# A helical minibinder against a BFN domain protein

The starting design was a 65-residue minibinder with two helices, and modelling found no reliable way to seat it on its target, a BFN domain-containing protein from an unclassified Candidatus Omnitrophota bacterium.

Target sequence: MKLTKIYSLIFIPPLAQYVVTLEEADGSRLIPIWIGISEGASIAMVLEGEKFKRPLTHDLTVNLIKALGGSLEKIIISDLKENAYYATLILKQGERSLEIDSRPSDAIALAVRTGAPIFVEEKVLALCPVINKPISEDEVKNFEKEIENLRPEDFFKKLDESPPQEGLE

Starting design: NKLTIRKLEELRSAVLEEIEIKMDEIMEEGISEGEEEKIKFRLTKLSLAELFFDWMLKRVKKREQ

Backbone model:
Amino acid sequence: MKLTKIYSLIFIPPLAQYVVTLEEADGSRLIPIWIGISEGASIAMVLEGEKFKRPLTHDLTVNLIKALGGSLEKIIISDLKENAYYATLILKQGERSLEIDSRPSDAIALAVRTGAPIFVEEKVLALCPVINKPISEDEVKNFEKEIENLRPEDFFKKLDESPPQEGLE
Amino acid sequence: NKLTIRKLEELRSAVLEEIEIKMDEIMEEGISEGEEEKIKFRLTKLSLAELFFDWMLKRVKKREQ
Repeated sequence: MKLTKIYSLIFIPPLAQYVVTLEEADGSRLIPIWIGISEGASIAMVLEGEKFKRPLTHDLTVNLIKALGGSLEKIIISDLKENAYYATLILKQGERSLEIDSRPSDAIALAVRTGAPIFVEEKVLALCPVINKPISEDEVKNFEKEIENLRPEDFFKKLDESPPQEGLE
Repeated sequence: NKLTIRKLEELRSAVLEEIEIKMDEIMEEGISEGEEEKIKFRLTKLSLAELFFDWMLKRVKKREQ
């Protein structure tokens, strides 16, 4: 599995959805995940530093974990099946390790509140529509040469000609 | 290298403008489910492109320092 971090969170008002994008901490892959408005807003509040006077559901969940003597060790985006992402919470309670199924949106909302690391399984990375960033300095230079004469209209034309893989979107 | 940064900023800015256009389109009354899905798909691609150009800008600017 690969360590990731939140690269961006974008709200799409007409669809009432957020897109959270995870970035490989040491790699070139970006993983976009469509999430619901409530869960996305919960993540956005933490990233923007907003506080409520009363705990939100995700804050309550963190408090319950702590009250039971547990901690969130990590989350894992563990599977992609039938266009749905799955996540697993890894909790530690003393010497015990507990695995709990979760939506990726809830798992991420808990991770940003606790500082728990966010991992993605390799099988998910292999199945999802990811962008490979240039990894090496040579690859960066080659891409720089490619874009020197690239107009926005040429870019959009290429973007429209590259449909996603069936069954992933 | 200044030309590269300018080109990347141009491409990123164009992507951001297209995102705004598509968000306006998806809010139009009478949009069909099929049209909504196409716009949603294009917004996903545009968002990834914006992130890629932003990543490239940060990398190129860091190299220039």

All structures and effects here came from computation, not from experiment. Each variant was compared with the baseline, the best design up to that point. Edits always refer to the binder.

## The two binder helices

In the A49L variant, the predicted bond with the target was weaker than in the baseline. The edit enlarged a small side chain in helix 2, but neither design docked reliably, so contacts could not explain the loss.

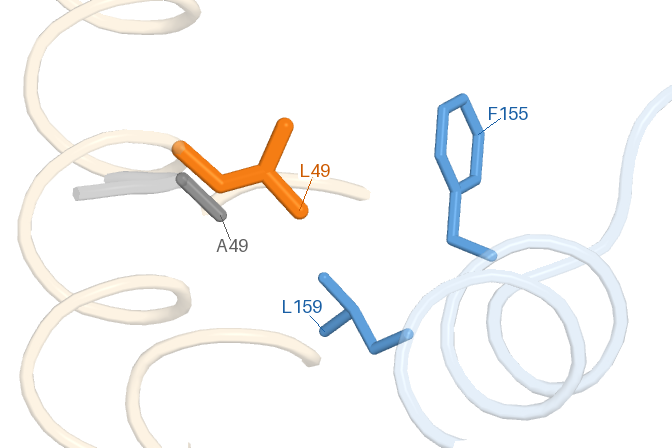
A49L near the target's Phe155 and Leu159, with the old side chain gray, the new one orange and target residues blue. Dashes in these pictures mark polar contacts in a single prediction; the text counts only contacts that most of the models share.

The E10Y and M27Y variant was expected to keep roughly the baseline's affinity. Two new aromatic rings on helix 1 left the pose uncertain, and neither was kept.

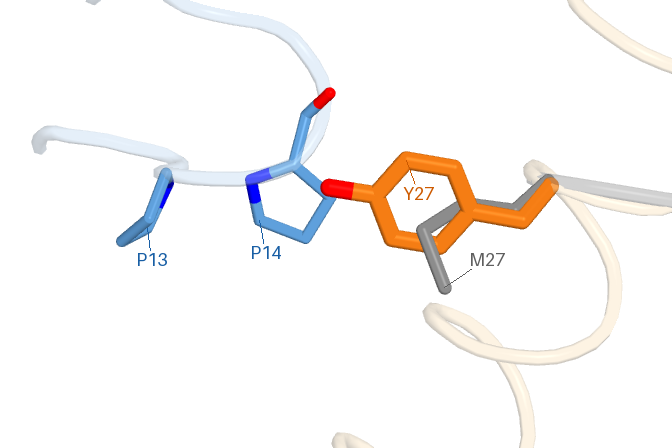
M27Y near the target's Pro13 and Pro14, with the old binder laid onto the new pose.

The L11V and K40I variant looked like a worse binder in the model. It put a β-branched residue into each helix, which helices tend to disfavor, but there was still no dependable interface to interpret.

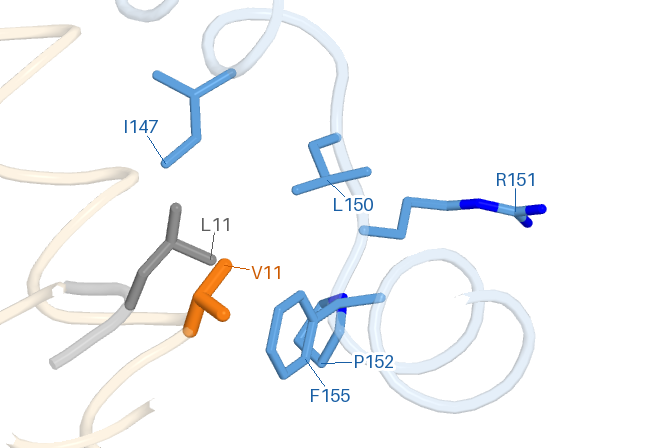
L11V near the target's Ile147, Pro152 and Phe155.

## The target's sheet and neighboring surfaces

After L51E, the predicted affinity was far higher. The previously unsettled binder now took a defined pose, with its Glu51 in helix 2 hydrogen-bonded to Ser8 on a target strand. Leucine's side chain cannot make that bond, which may have helped fix the helix in place. This variant became the baseline.

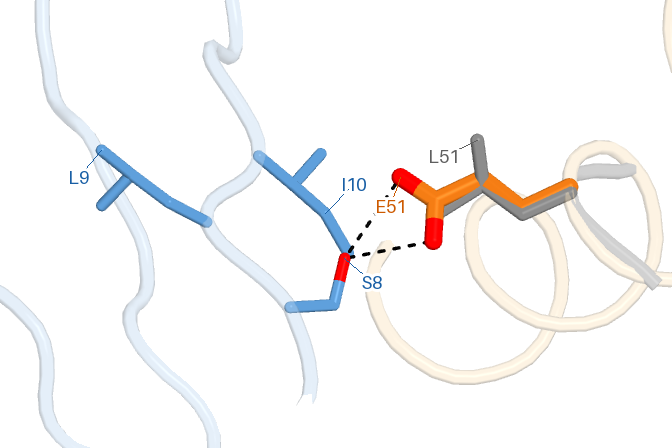
L51E beside the target's Ser8, Leu9 and Ile10, with the old binder laid onto the new pose.

With E10D and L48W, the design was predicted to be a far weaker binder. Its Glu10 had rested on the target's Pro152, and its Leu48 among the target's Tyr7, Ile10, Leu30 and Ile131. The variant had no reliable pose. Tryptophan may have been too large for that hydrophobic site, though the shorter aspartate could also have contributed.

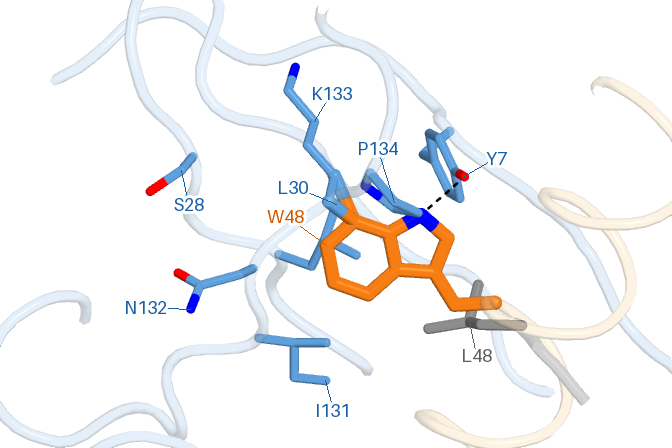
L48W among the target's Tyr7, Leu30, Ile131 and Pro134.

The S47H variant, modelled with the target, was seemingly a weaker binder. In helix 2, serine had touched the target's Ile10, while histidine reached both Ile10 and Ile12. The wider contact did not explain the loss, and the edit was set aside.

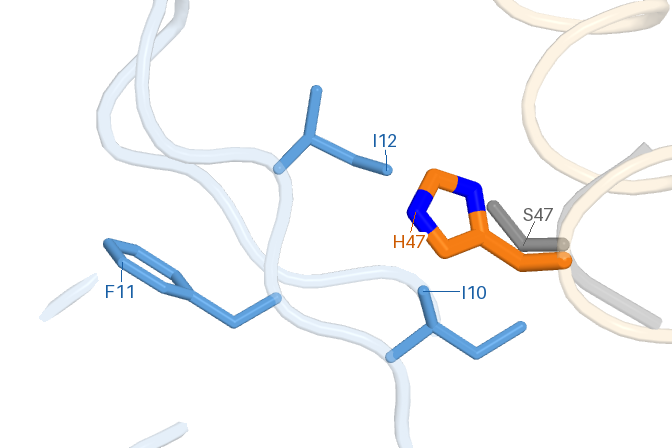
S47H beside the target's Ile10, Phe11 and Ile12.

With L3F, A14K, I26Q and L46N, the computed bond was far weaker than in the baseline. In order, the original residues had lain against the target's Glu148, its Pro152 and Phe156, its Leu15, and its Phe156 and Leu159. The pose became uncertain again. Three edits put polar groups against nonpolar surfaces, a plausible cause, although none was isolated.

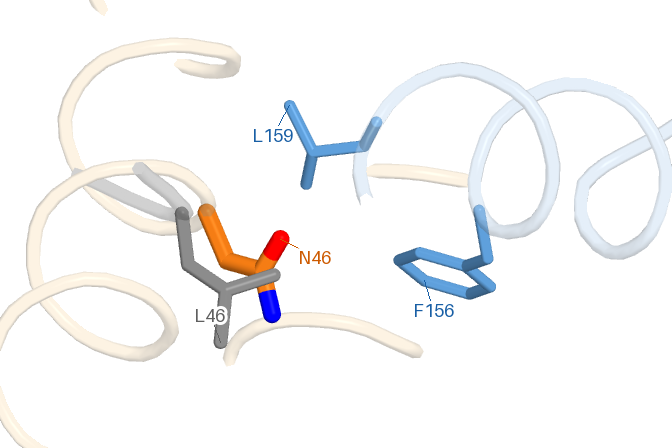
L46N near the target's Phe156 and Leu159, with the variant laid onto the earlier pose.

## The target's Pro14 patch and adjoining strands

The M23Y and I26V variant was predicted to gain affinity. In helix 1, Met23 had touched only the target's Pro14, whereas tyrosine covered Ile12, Pro13 and Pro14. The binder's Val26 kept isoleucine's contact with the target's Leu15. Aromatic rings pack well against prolines, which may explain the gain, but the edits were only tested together. Both entered the baseline.

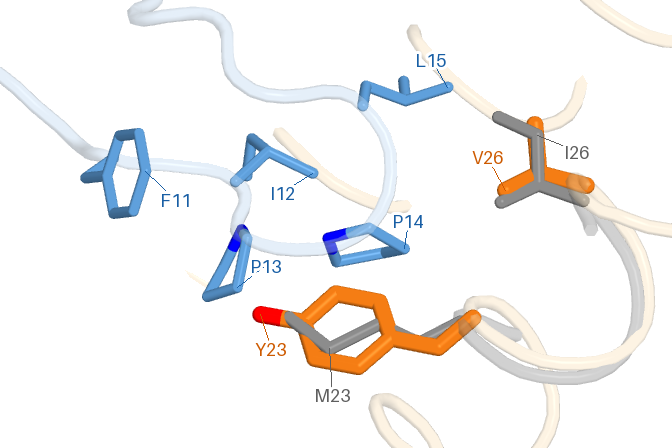
M23Y and I26V beside the target's Ile12, Pro13, Pro14 and Leu15.

The T4L and Y23E variant looked like a worse binder in the prediction. The binder's Leu4 added the target's Ile147 to threonine's contact with Glu144. Its Glu23, however, kept only Pro14 of the three target residues tyrosine had covered, and its Lys45 lost a hydrogen bond to the backbone of the target's Leu159. A charged group was probably a poor substitute for the ring.

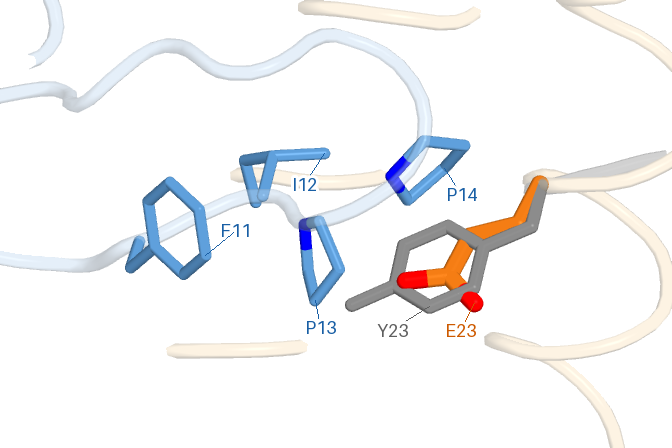
Y23E near the target's Ile12, Pro13 and Pro14.

After L48N, the computed affinity was far lower. The binder's leucine had nestled among the target's Tyr7, Ile10, Thr21, Ile131 and Pro134, and with asparagine no trustworthy pose remained. This single edit showed the position's importance, probably because a polar amide is costly to bury in such a nonpolar site.

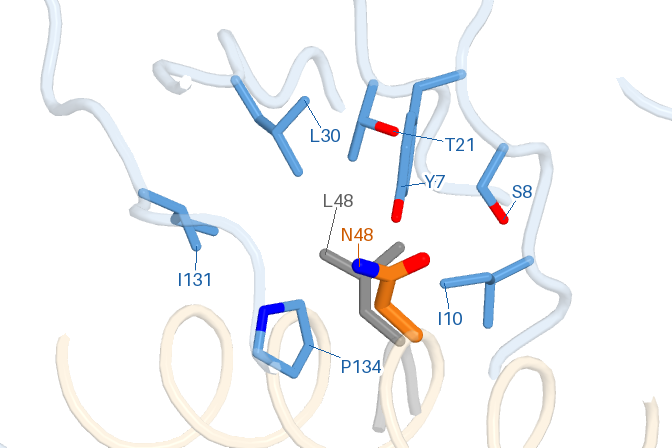
L48N among the target's Tyr7, Ile10, Thr21 and Ile131, with the variant laid onto the earlier pose.

Combining F41M and S47H gave a stronger predicted binder. In helix 2, methionine kept phenylalanine's contacts with the target's Pro129 and Ile131 and exchanged Val130 for Pro32. The binder's His47 again reached the target's Ile10 and Ile12. The gain came although the binder's Lys45 lost its backbone hydrogen bond and its Leu48 left the target's Thr21. Since S47H alone had hurt an earlier baseline, flexible methionine may have made the difference, or histidine may have suited the new setting. Both edits were carried forward.

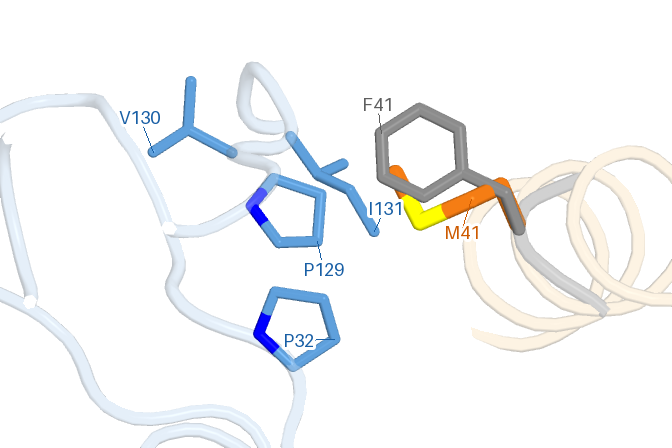
F41M beside the target's Pro32, Pro129, Val130 and Ile131.

## The target's C-terminal helices and the facing sheet

The variant with A14K, V15Y, Y23Q and F53I was seemingly a weaker binder when modelled. The binder's Lys14 made no lasting contact where alanine had met the target's Pro152 and Phe156, and its Gln23 retained only the target's Pro14. Its Ile53 touched the target's Phe156 instead of Phe143 and Phe155. Tyrosine at binder position 15 added the target's Leu159 to valine's contact with Phe156, but the whole pose shifted. Lost nonpolar packing probably outweighed the new contacts.

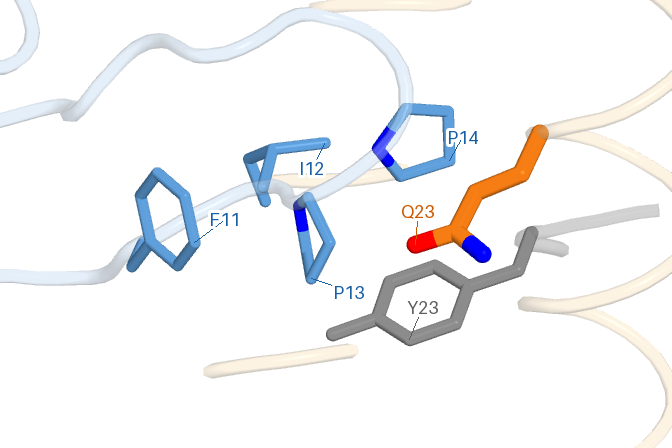
Y23Q near the target's Ile12, Pro13 and Pro14.

In the M41Q and L48F variant, the predicted bond was far weaker. Glutamine held none of methionine's contacts with the target's Pro32, Pro129 and Ile131. Phenylalanine kept the target's Tyr7 but traded Ile10 and Pro134 for Thr21 and Leu30. The binder's Thr44 also left the target's Val19 and Ile131, and its Glu51 lost the bond to Ser8. The polar glutamine, the bulky ring or both may have dislodged helix 2.

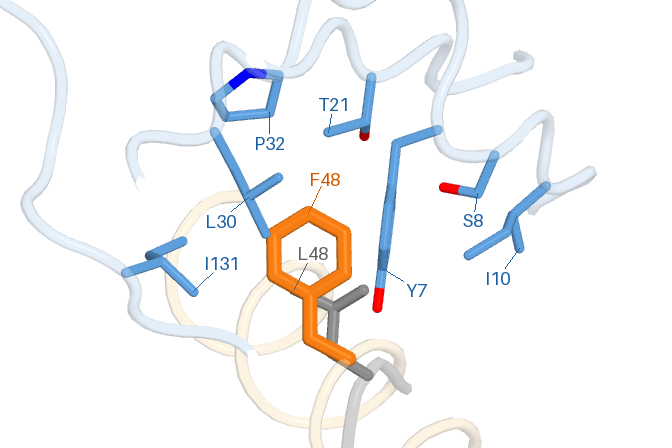
L48F among the target's Tyr7, Ile10, Thr21 and Leu30.

The R42Y variant was expected to retain about the baseline's affinity. In helix 2, arginine's salt bridge with the target's Asp160 gave way to tyrosine packing on Leu159. The binder's Leu46 lost touch with that leucine, while its Lys45 regained the backbone hydrogen bond to it. These exchanges apparently balanced, and Arg42 stayed.

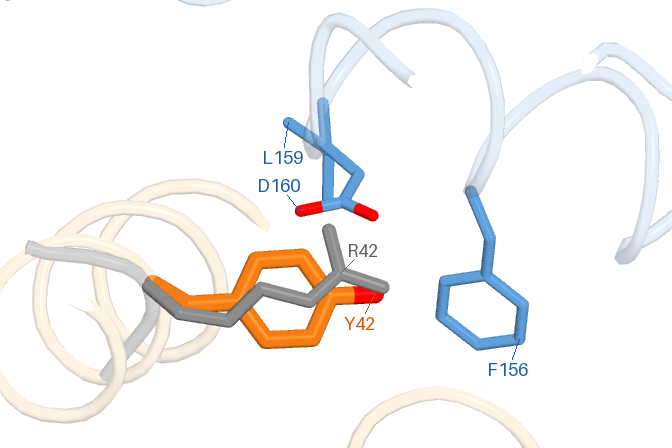
R42Y beside the target's Phe156, Leu159 and Asp160.

The K45P and M56L variant looked like a far worse binder in the model. Lysine had lain against the target's Ile131 and Leu159, but proline only grazed Leu159. At binder position 56, contact moved from the target's Glu144 to Phe143, and the pose shifted. Proline cannot donate a backbone hydrogen bond and may have distorted helix 2, though it was not tested alone.

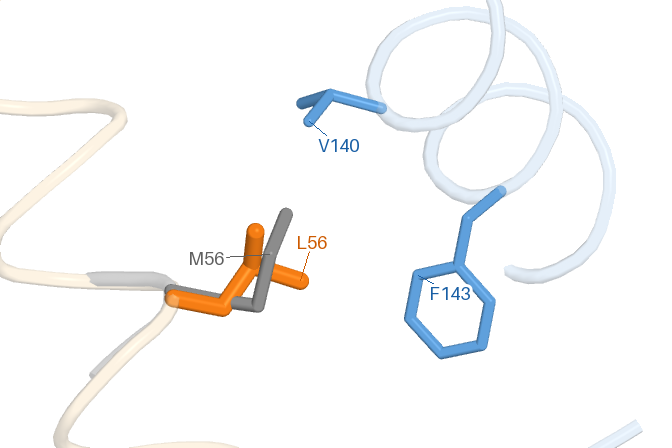
M56L near the target's Val140 and Phe143, with the old binder laid onto the new pose.

After L8M, R42M, E51V and F52Y, the predicted affinity was far lower. The binder's Met8 added the target's Phe143 to its Ile147 contact, and its Met42 replaced the Asp160 salt bridge with packing on the target's Phe156 and Leu159. Its Val51 touched the target's Tyr7 but could not bond to Ser8. Its Tyr52 kept the target's Phe143 while trading Ile135 and Val140 for Ile131 and Pro134. Given the earlier results at positions 42 and 51, losing glutamate was a likely contributor.

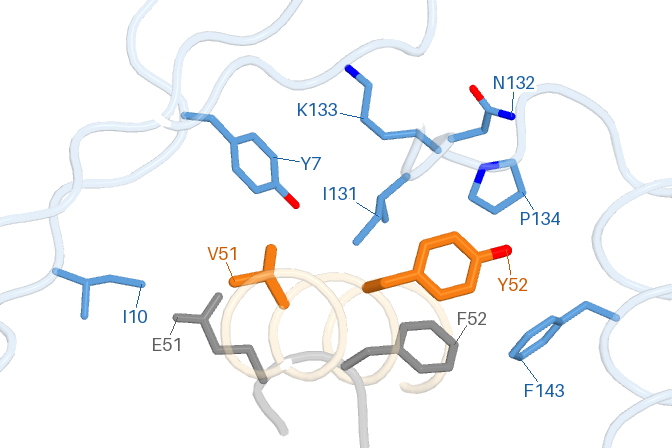
F52Y and E51V near the target's Tyr7, Ile131, Pro134 and Phe143.

## The target's Ile147–Phe155 stretch and Trp34 surface

As a variant of the baseline, L11F was predicted to be about equally effective. In helix 1, leucine had touched the target's Ile147 and Pro152, and phenylalanine also reached Leu150, Arg151 and Phe155. The binder's Thr4 gained a hydrogen bond to the target's Glu148, while its Leu46 left the target's Leu159. The broader contact brought no clear benefit, so the baseline stood.

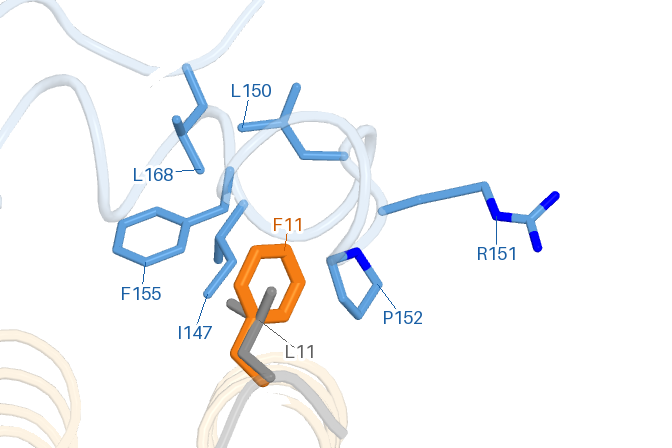
L11F among the target's Ile147, Leu150, Arg151, Pro152 and Phe155.

The variant with T4L, L11F, E36F and T44I, modelled in the complex, was seemingly a stronger binder. The binder's Leu4 and Phe36 settled on the target's Glu144 and Leu15 respectively, where the old residues had only brushed the surface. Its Phe11 spread as before. Its Ile44 added the target's Pro32 and Trp34 to threonine's contacts with Val19 and Ile131. Because L11F alone had changed little, the gain probably involved the other edits, each of which replaced a polar side chain with a nonpolar one. All four were kept.

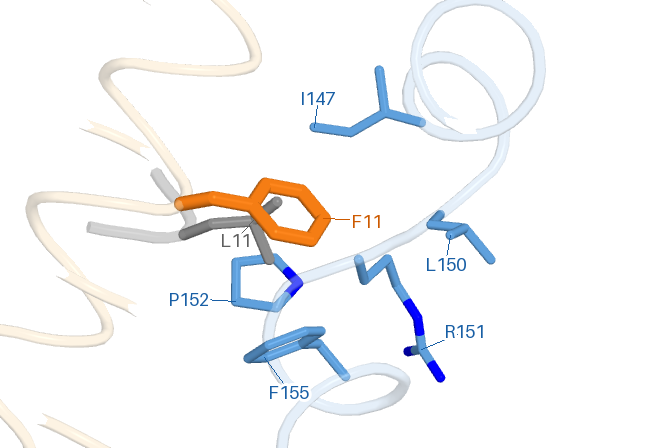
L11F, within the four-edit variant, beside the target's Ile147, Leu150, Pro152 and Phe155.

## What the target wants

That last variant was the best overall, with a confidently modelled interface and far better predicted binding than the start. It carried T4L, L11F, M23Y, I26V, E36F, F41M, T44I, S47H and L51E.

Final design: NKLLIRKLEEFRSAVLEEIEIKYDEVMEEGISEGEFEKIKMRLIKLHLAEEFFDWMLKRVKKREQ

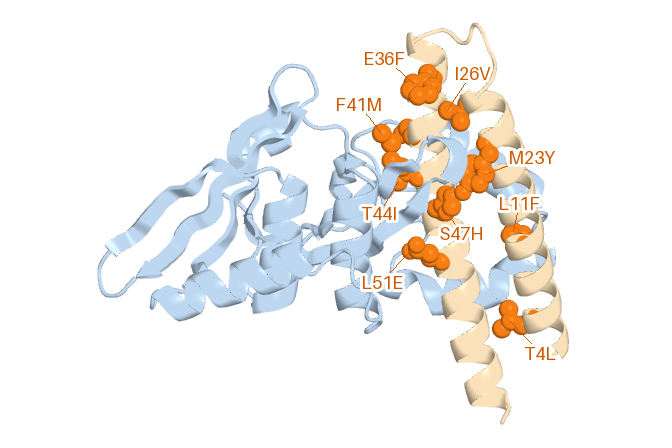
The final complex, with the target pale blue, the binder pale orange and side chains that differ from the start as orange spheres.

The predictions favored a broad nonpolar face with one well-placed polar anchor. The clearest evidence was in binder helix 2: glutamate at 51 to bond with the target's Ser8, and leucine at 48 to fit against the target's Tyr7 and Ile10.

Evidence from combined edits favored tyrosine at binder position 23 over the target's prolines, and hydrophobic residues at 36, 41 and 44 against the target's Leu15, Pro129, Ile131 and Trp34. The binder's Ala14, Leu46, Phe52 and Phe53 covered nonpolar surfaces including the target's Phe143, Phe155 and Phe156. Position 11 accepted leucine or phenylalanine, position 42 accepted arginine or tyrosine, and the value of histidine at 47 remained uncertain.

The predictions disfavored variants with polar or aromatic replacements for the binder's Leu48, a hydrophobic residue at 51, polar groups at 14, 23, 41 or 46, or proline within helix 2. Touching more of the target did not by itself improve predicted binding.